The target is an ABM domain-containing protein from the bacterial family Erwiniaceae. Its binding site is a stretch of helical surface beside a few strand residues, and our minibinder meets it with two helices.

Target sequence: MLMVVVKMKVSSADYARFKPLLVDNAAASLMEEGCFCFDIGELQEASPGSHAFLLYEVYQDREAFERHLTSAHFLSFDRQTAAMLQHKAIAFYQQIGK

Starting binder: GGGLSEEERERELARLREENRRFAARLREFFQNALREEVAEARELGASPEEIAEIVEEYLRNYLNVAETFLAMAEEEEEAVEEQQ

Structure prediction before any mutation:
Amino acid sequence: MLMVVVKMKVSSADYARFKPLLVDNAAASLMEEGCFCFDIGELQEASPGSHAFLLYEVYQDREAFERHLTSAHFLSFDRQTAAMLQHKAIAFYQQIGK
Amino acid sequence: GGGLSEEERERELARLREENRRFAARLREFFQNALREEVAEARELGASPEEIAEIVEEYLRNYLNVAETFLAMAEEEEEAVEEQQ
Repeated sequence: MLMVVVKMKVSSADYARFKPLLVDNAAASLMEEGCFCFDIGELQEASPGSHAFLLYEVYQDREAFERHLTSAHFLSFDRQTAAMLQHKAIAFYQQIGK
Repeated sequence: GGGLSEEERERELARLREENRRFAARLREFFQNALREEVAEARELGASPEEIAEIVEEYLRNYLNVAETFLAMAEEEEEAVEEQQ
């Protein structure tokens, strides 16, 4: 399985708009064939004026992740939020154990 | 057991690179077709040149973000194989 960790930061000005878009994208992503996990969290110890989020995603394989990247819900999310992001980082992990 | 042998590394890198080339081509075709269709629709509805430019700009941002995600994935995959010596 392919595991993807995404970290994103937005300003307080964008927070109210960003959060429901992220939640809706997560819900739609879980409906994809081969998306097994799409957990989203908000950093509890955020800096003043900035809000940080963690996304933990699990896909069956690389092909499932490629379908996610070209899905209507992801592209809509990305288009609507691109200008809100102060920071975005992505890391990829191959599942080990179990 | 350790990582891959040198021959196994070469085969794995070749497979990854071929898979990456195929996906890059599909990604390019997907965005080219999607943009062409959206521009054609907008022109049919009487979109101004400024509205067309905005559509193109939004598609370029989408494509660049997806391409950067893909590049990050491909680079990590290749590094992992190369570090198995």

On the target, the helices offer hydrophobic F65, L69, F74 and L75, along with T70 and the charged R62, E66, D78 and R79. The strands add L2, I90 and F92. Every structure and binding effect described here is computed, not measured. Each mutant is built on and compared with the best design so far, which we call the template. Mutations always refer to the binder.

Does V66A with E77M send binding up, down or flat? Down, by prediction. In the template, V66 packs against target L69 and E77 forms a salt bridge with target R62. Alanine offers less surface and methionine has no charge, so either could be responsible. The mutant has no reliable pose to inspect.

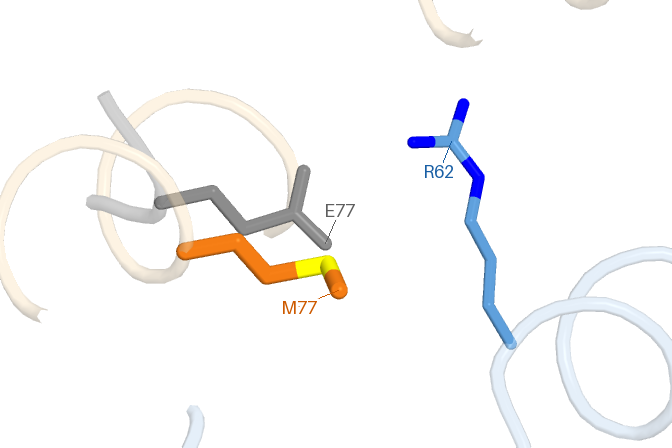
E77M beside target R62, with the old side chain gray, the new one orange and the target blue, as in all the close-ups. The close-ups each come from a single predicted structure, whose polar contacts are dashed; the discussion ignores those that don't recur across predictions.

Is N62W a downgrade from the template? Yes, a predicted downgrade. N62 rests on target L75 and hydrogen bonds to target D78 and R79. The model cannot place the mutant with confidence, perhaps because tryptophan gives up those bonds without finding a good substitute.

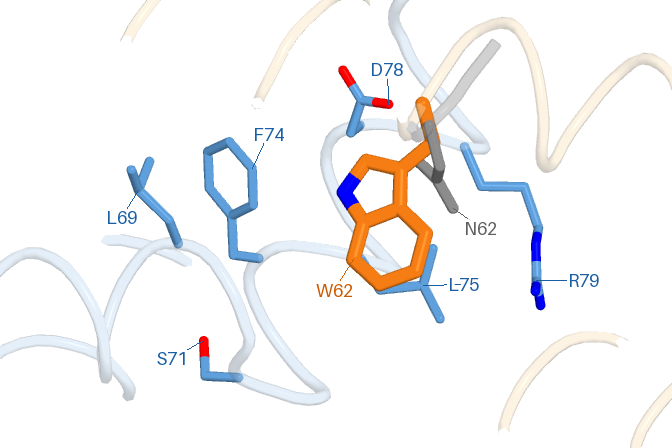
N62W among target L69, F74, L75, D78 and R79.

What is the effect of F23P, N65S and E76K together? Unfavourable: predicted binding suffers, and the pose becomes uncertain. F23 lay against target E66, N65 hydrogen bonded to target D78, and E76 to the backbone of target F92. Proline tends to disrupt helices, serine has less reach and lysine reverses a charge, so all are suspects.

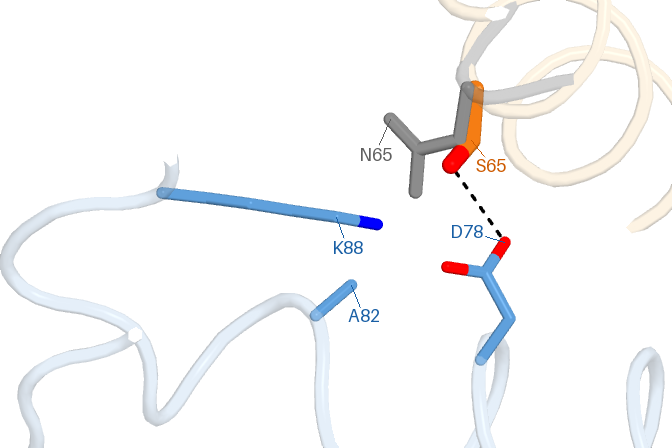
N65S near target D78, A82 and K88.

Which way do F23E, L27M and Y59D move binding? Sharply down in the prediction, with no dependable pose. L27 only grazed target T70, and Y59 had no steady partner. F23E puts a negative charge where the ring met target E66, so repulsion is plausible, though the other mutations may contribute.

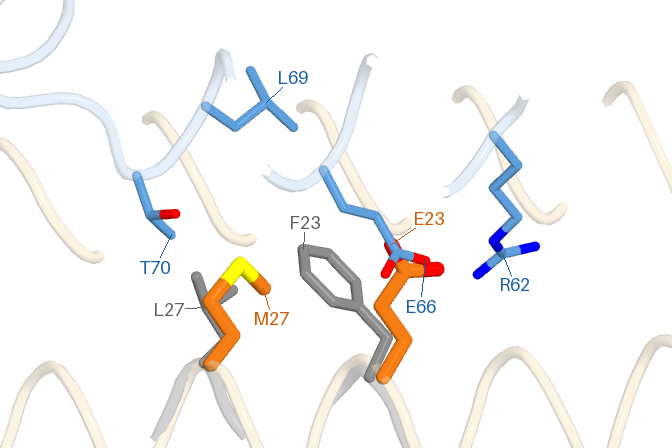
F23E and L27M laid onto the template's pose, near target R62, E66, L69 and T70.

Should we count E19Q as a downgrade? No, it is predicted to be essentially a lateral move. Glutamine keeps the packing on target R62, removes a like charge near target E66 and hydrogen bonds to target E63. The tidier chemistry brings no clear gain, so the template stays.

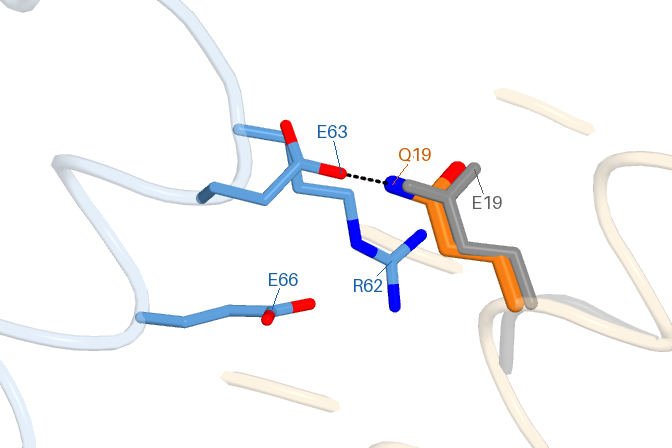
E19Q with target R62, E63 and E66.

How do E58R and N65Q affect binding? Very unfavourably, the model says, and it finds no convincing pose. E58 packed against target R79, which an arginine might repel. Glutamine's extra length might also spoil the hydrogen bond from N65 to target D78.

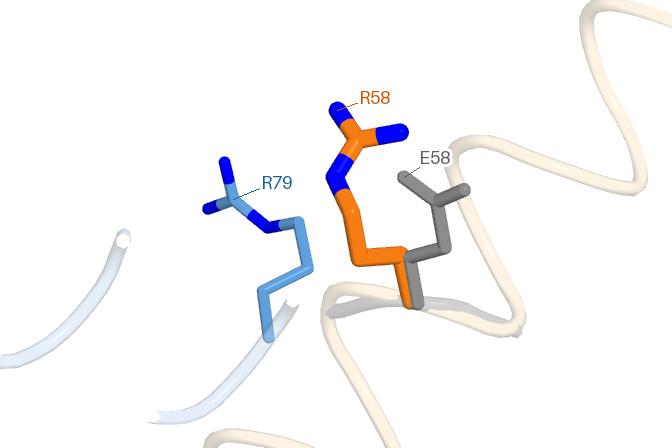
E58R laid onto the template's pose, beside target R79.

Up, down or flat for A34I? Predicted binding goes up, and this mutant becomes the template. Neither residue makes steady contact with the target, so the interface does not explain the gain. Better packing within the binder is one possibility.

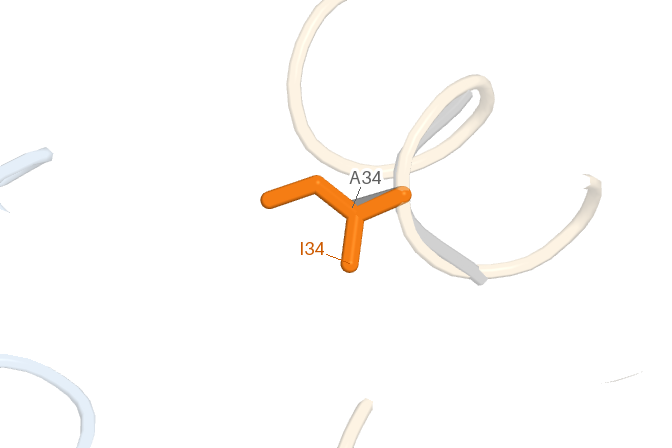
A34I, with no target residue close enough to draw.

Is the combination of F23M, F30W and N62D a step down? Yes, a large predicted one, leaving no trustworthy pose. F23 packed on target E66, F30 on target T70 and L75, and N62 hydrogen bonded to target D78 and R79. Aspartate could repel D78 and tryptophan could crowd its neighbours, but we cannot separate the effects.

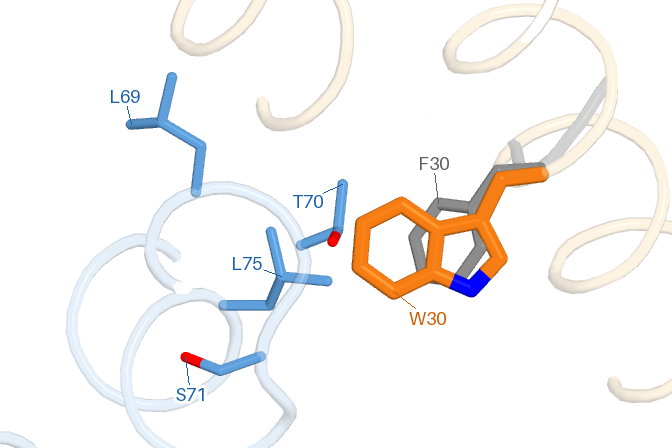
F30W laid onto the template's pose, near target L69, T70, S71 and L75.

What do V66N and M73L do to binding? In the model it suffers badly, and no clear pose emerges. V66N brings a polar amide to where valine met target L69. M73L puts a shorter, branched side chain where methionine reached target R62, F65 and F92. Either could loosen the hydrophobic packing.

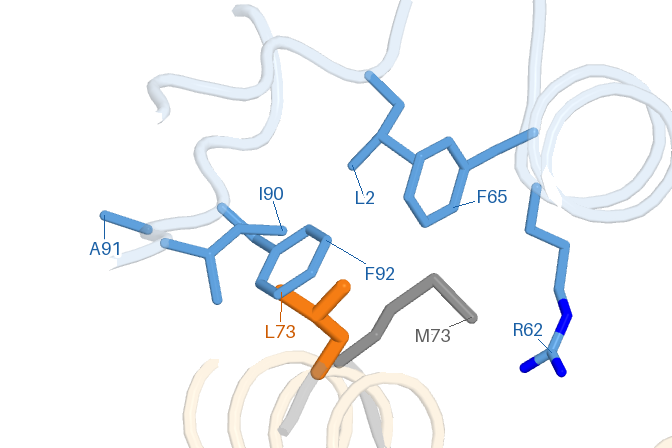
M73L laid onto the template's pose, among target L2, R62, F65, I90 and F92.

Where do E19K, F23K and N62Y take binding? It stays about flat in the prediction, and the template is kept. K19 loses a faint contact with target R62, while K23 adds a salt bridge to its packing on target E66. Y62 trades the hydrogen bonds to target D78 and R79 for one to the backbone of target L69, and packs on target F74, L75 and D78.

Elsewhere, binder Y59 and F70 gain contacts, while N20, R26 and F30 lose some. The gains and losses seem to cancel, and a large ring can evidently fit at binder position 62, at least in this company.

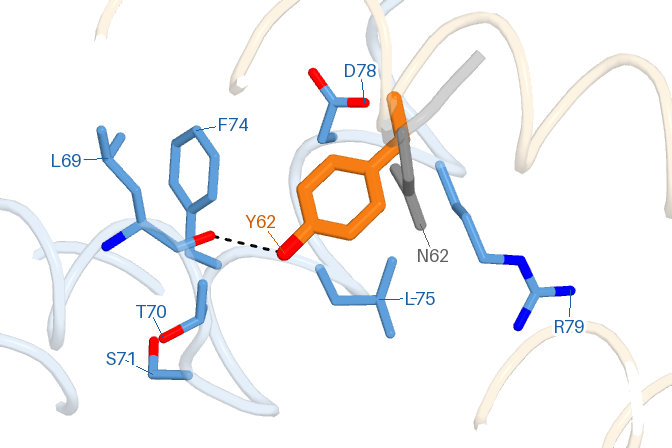
N62Y among target L69, F74, L75, D78 and R79.

Does F30R with T69N count as a downgrade? Yes, a steep one by prediction, with the pose unresolved. F30 covered target T70 and L75, and T69 sat against target F65 and L69. Both replacements are more polar, which probably suits these largely hydrophobic partners poorly.

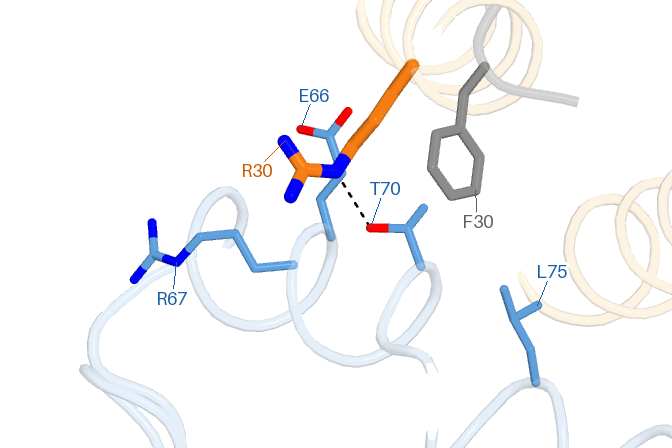
F30R near target E66, R67, T70 and L75.

How should we characterise F31L? As strongly unfavourable for computed binding, with no reliable pose. F31 packs on target L75. Leucine is hydrophobic too, so the ring's size or shape appears to matter, whether for that contact or for the binder's own fold.

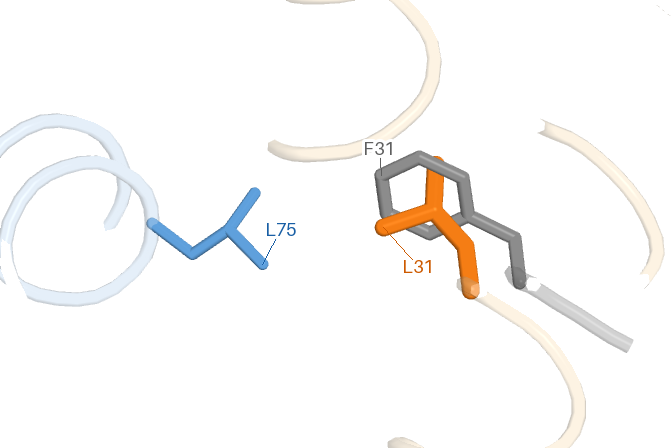
F31L beside target L75.

Does T69I move binding up, down or not at all? Up, the model says, and we carry it forward. Isoleucine keeps threonine's contacts with target F65 and L69 and also reaches target I90. Swapping a hydroxyl for more hydrocarbon likely suits this greasy patch. Elsewhere, E19 gains a salt bridge with target R62 but nears the like-charged target E66, and E58 loses touch with target R79.

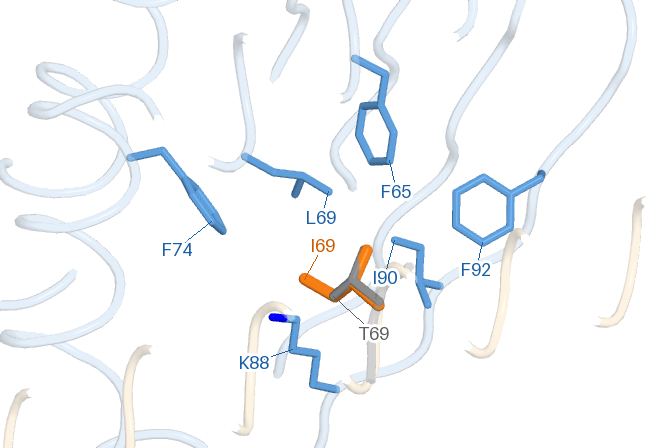
T69I among target F65, L69, F74, I90 and F92.

Is L27H a step down from the template? Yes, it is predicted to be. Leucine brushed target T70, and histidine has no steady partner, though F70 picks up target R62 and E19 is no longer close to target E66. These small shifts hardly explain the loss, and leucine may matter more inside the binder.

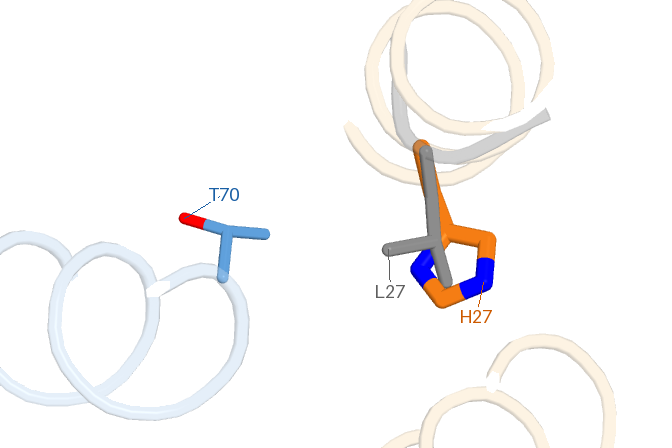
L27H near target T70.

What is the combined effect of R22A, E29R and M73F? Favourable: predicted binding improves, and all three enter the template. Positions 22 and 29 make no steady target contact before or after. F73 keeps methionine's contacts with target R62, F65 and F92 and adds target L2, making it the likeliest contributor, though it is not tested alone. Meanwhile E58 and F70 gain packing, and E19 loses its salt bridge to target R62.

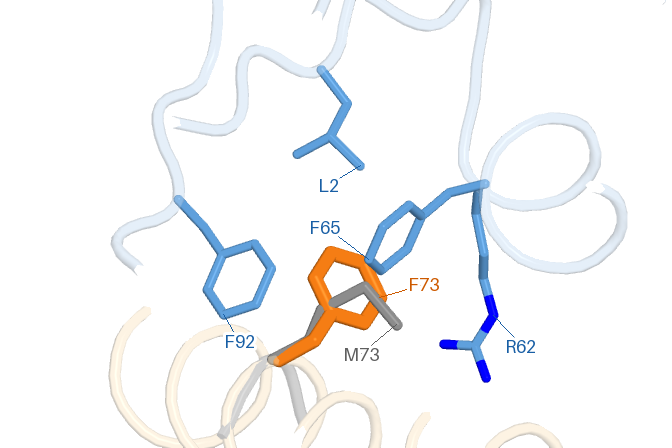
M73F among target L2, R62, F65 and F92.

Up, down or flat for E19L with F30V? Up in the prediction, giving a new template. L19 packs on target R62, which the glutamate had only grazed, and arginine's long stem can suit a hydrophobic partner. V30 keeps target T70 but lets go of target L75, while F23 gains target L69 and T70. The smaller valine may let the helix settle differently, but the credit belongs to the pair.

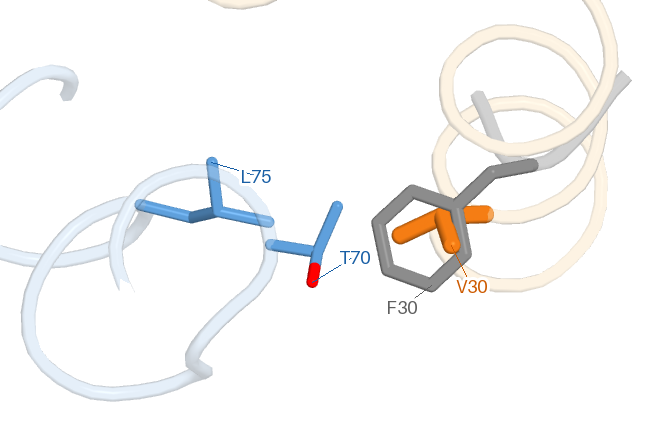
F30V with target T70 and L75.

Should F70H be considered a downgrade? No, the model sees a lateral move, and the template stands. Phenylalanine packs on target R62 and L69, whereas histidine only skims L69. Those contacts apparently contribute little.

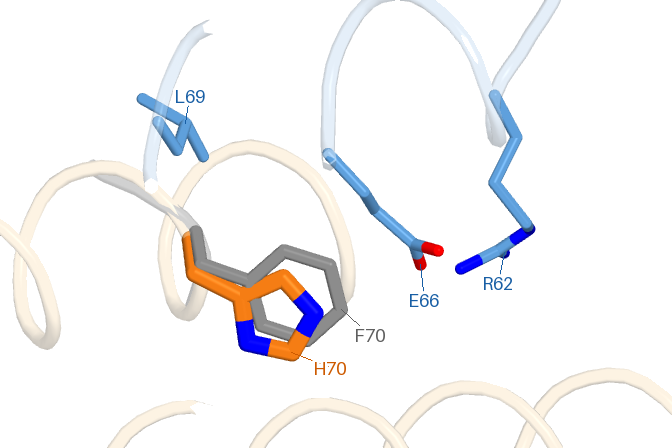
F70H near target R62, E66 and L69.

How does E58G affect binding? Neutrally: predicted binding is about the same, so we keep E58. Its packing on target R79 dwindles to a faint touch, suggesting that this side chain is dispensable.

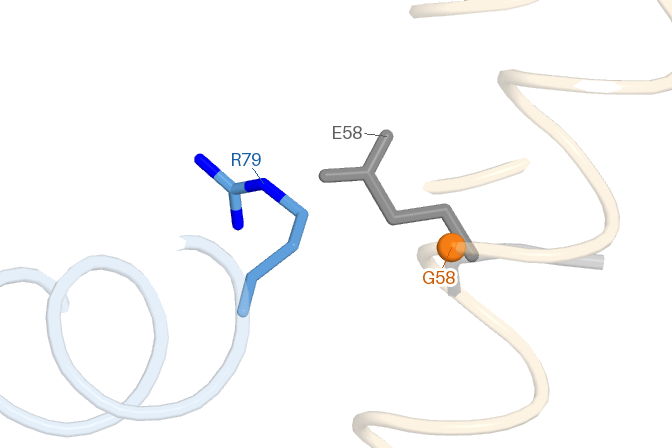
E58G beside target R79.

The best design carries E19L, R22A, E29R, F30V, A34I, T69I and M73F. It is predicted to bind far better than the starting binder, with a confidently modelled interface.

Final binder: GGGLSEEERERELARLRELNRAFAARLRRVFQNILREEVAEARELGASPEEIAEIVEEYLRNYLNVAEIFLAFAEEEEEAVEEQQ

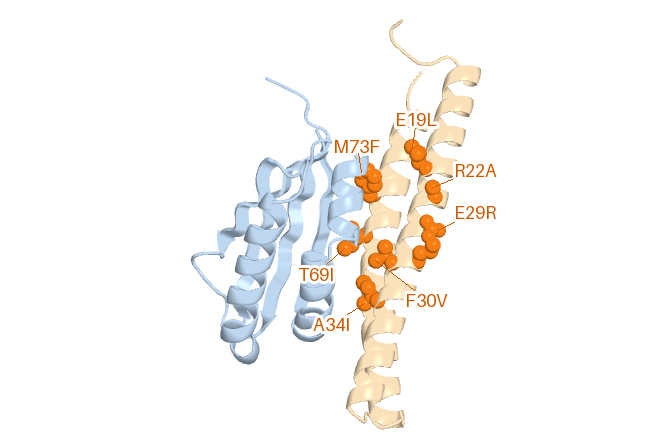
The final complex, with the target pale blue, the binder pale orange and the mutated side chains as orange spheres.

So what does this target want? The predictions favour hydrophobic coverage of its helices that extends onto its strands. On the binder, that means F31 against target L75, I69 reaching target I90, and F73 among target L2, R62, F65 and F92. V66 and F23 cover target L69, and L19 with the smaller V30 works as a pair. Away from the target, isoleucine is preferred to alanine at 34 and leucine to histidine at 27.

Around this core, the favoured design keeps polar partners for the target's charges: N20 and E77 for target R62, N62 and N65 for target D78, and Y59 and N62 for target R79. Several of these are never tested alone. Binder positions 58 and 70 tolerate glycine and histidine respectively.

The clearest things to avoid, according to the predictions, are leucine at binder position 31 and tryptophan at 62. Mutants with several changes also caution, less directly, against polar residues at 30, 66 and 69, proline within a helix, and like charges facing target E66, D78 or R79.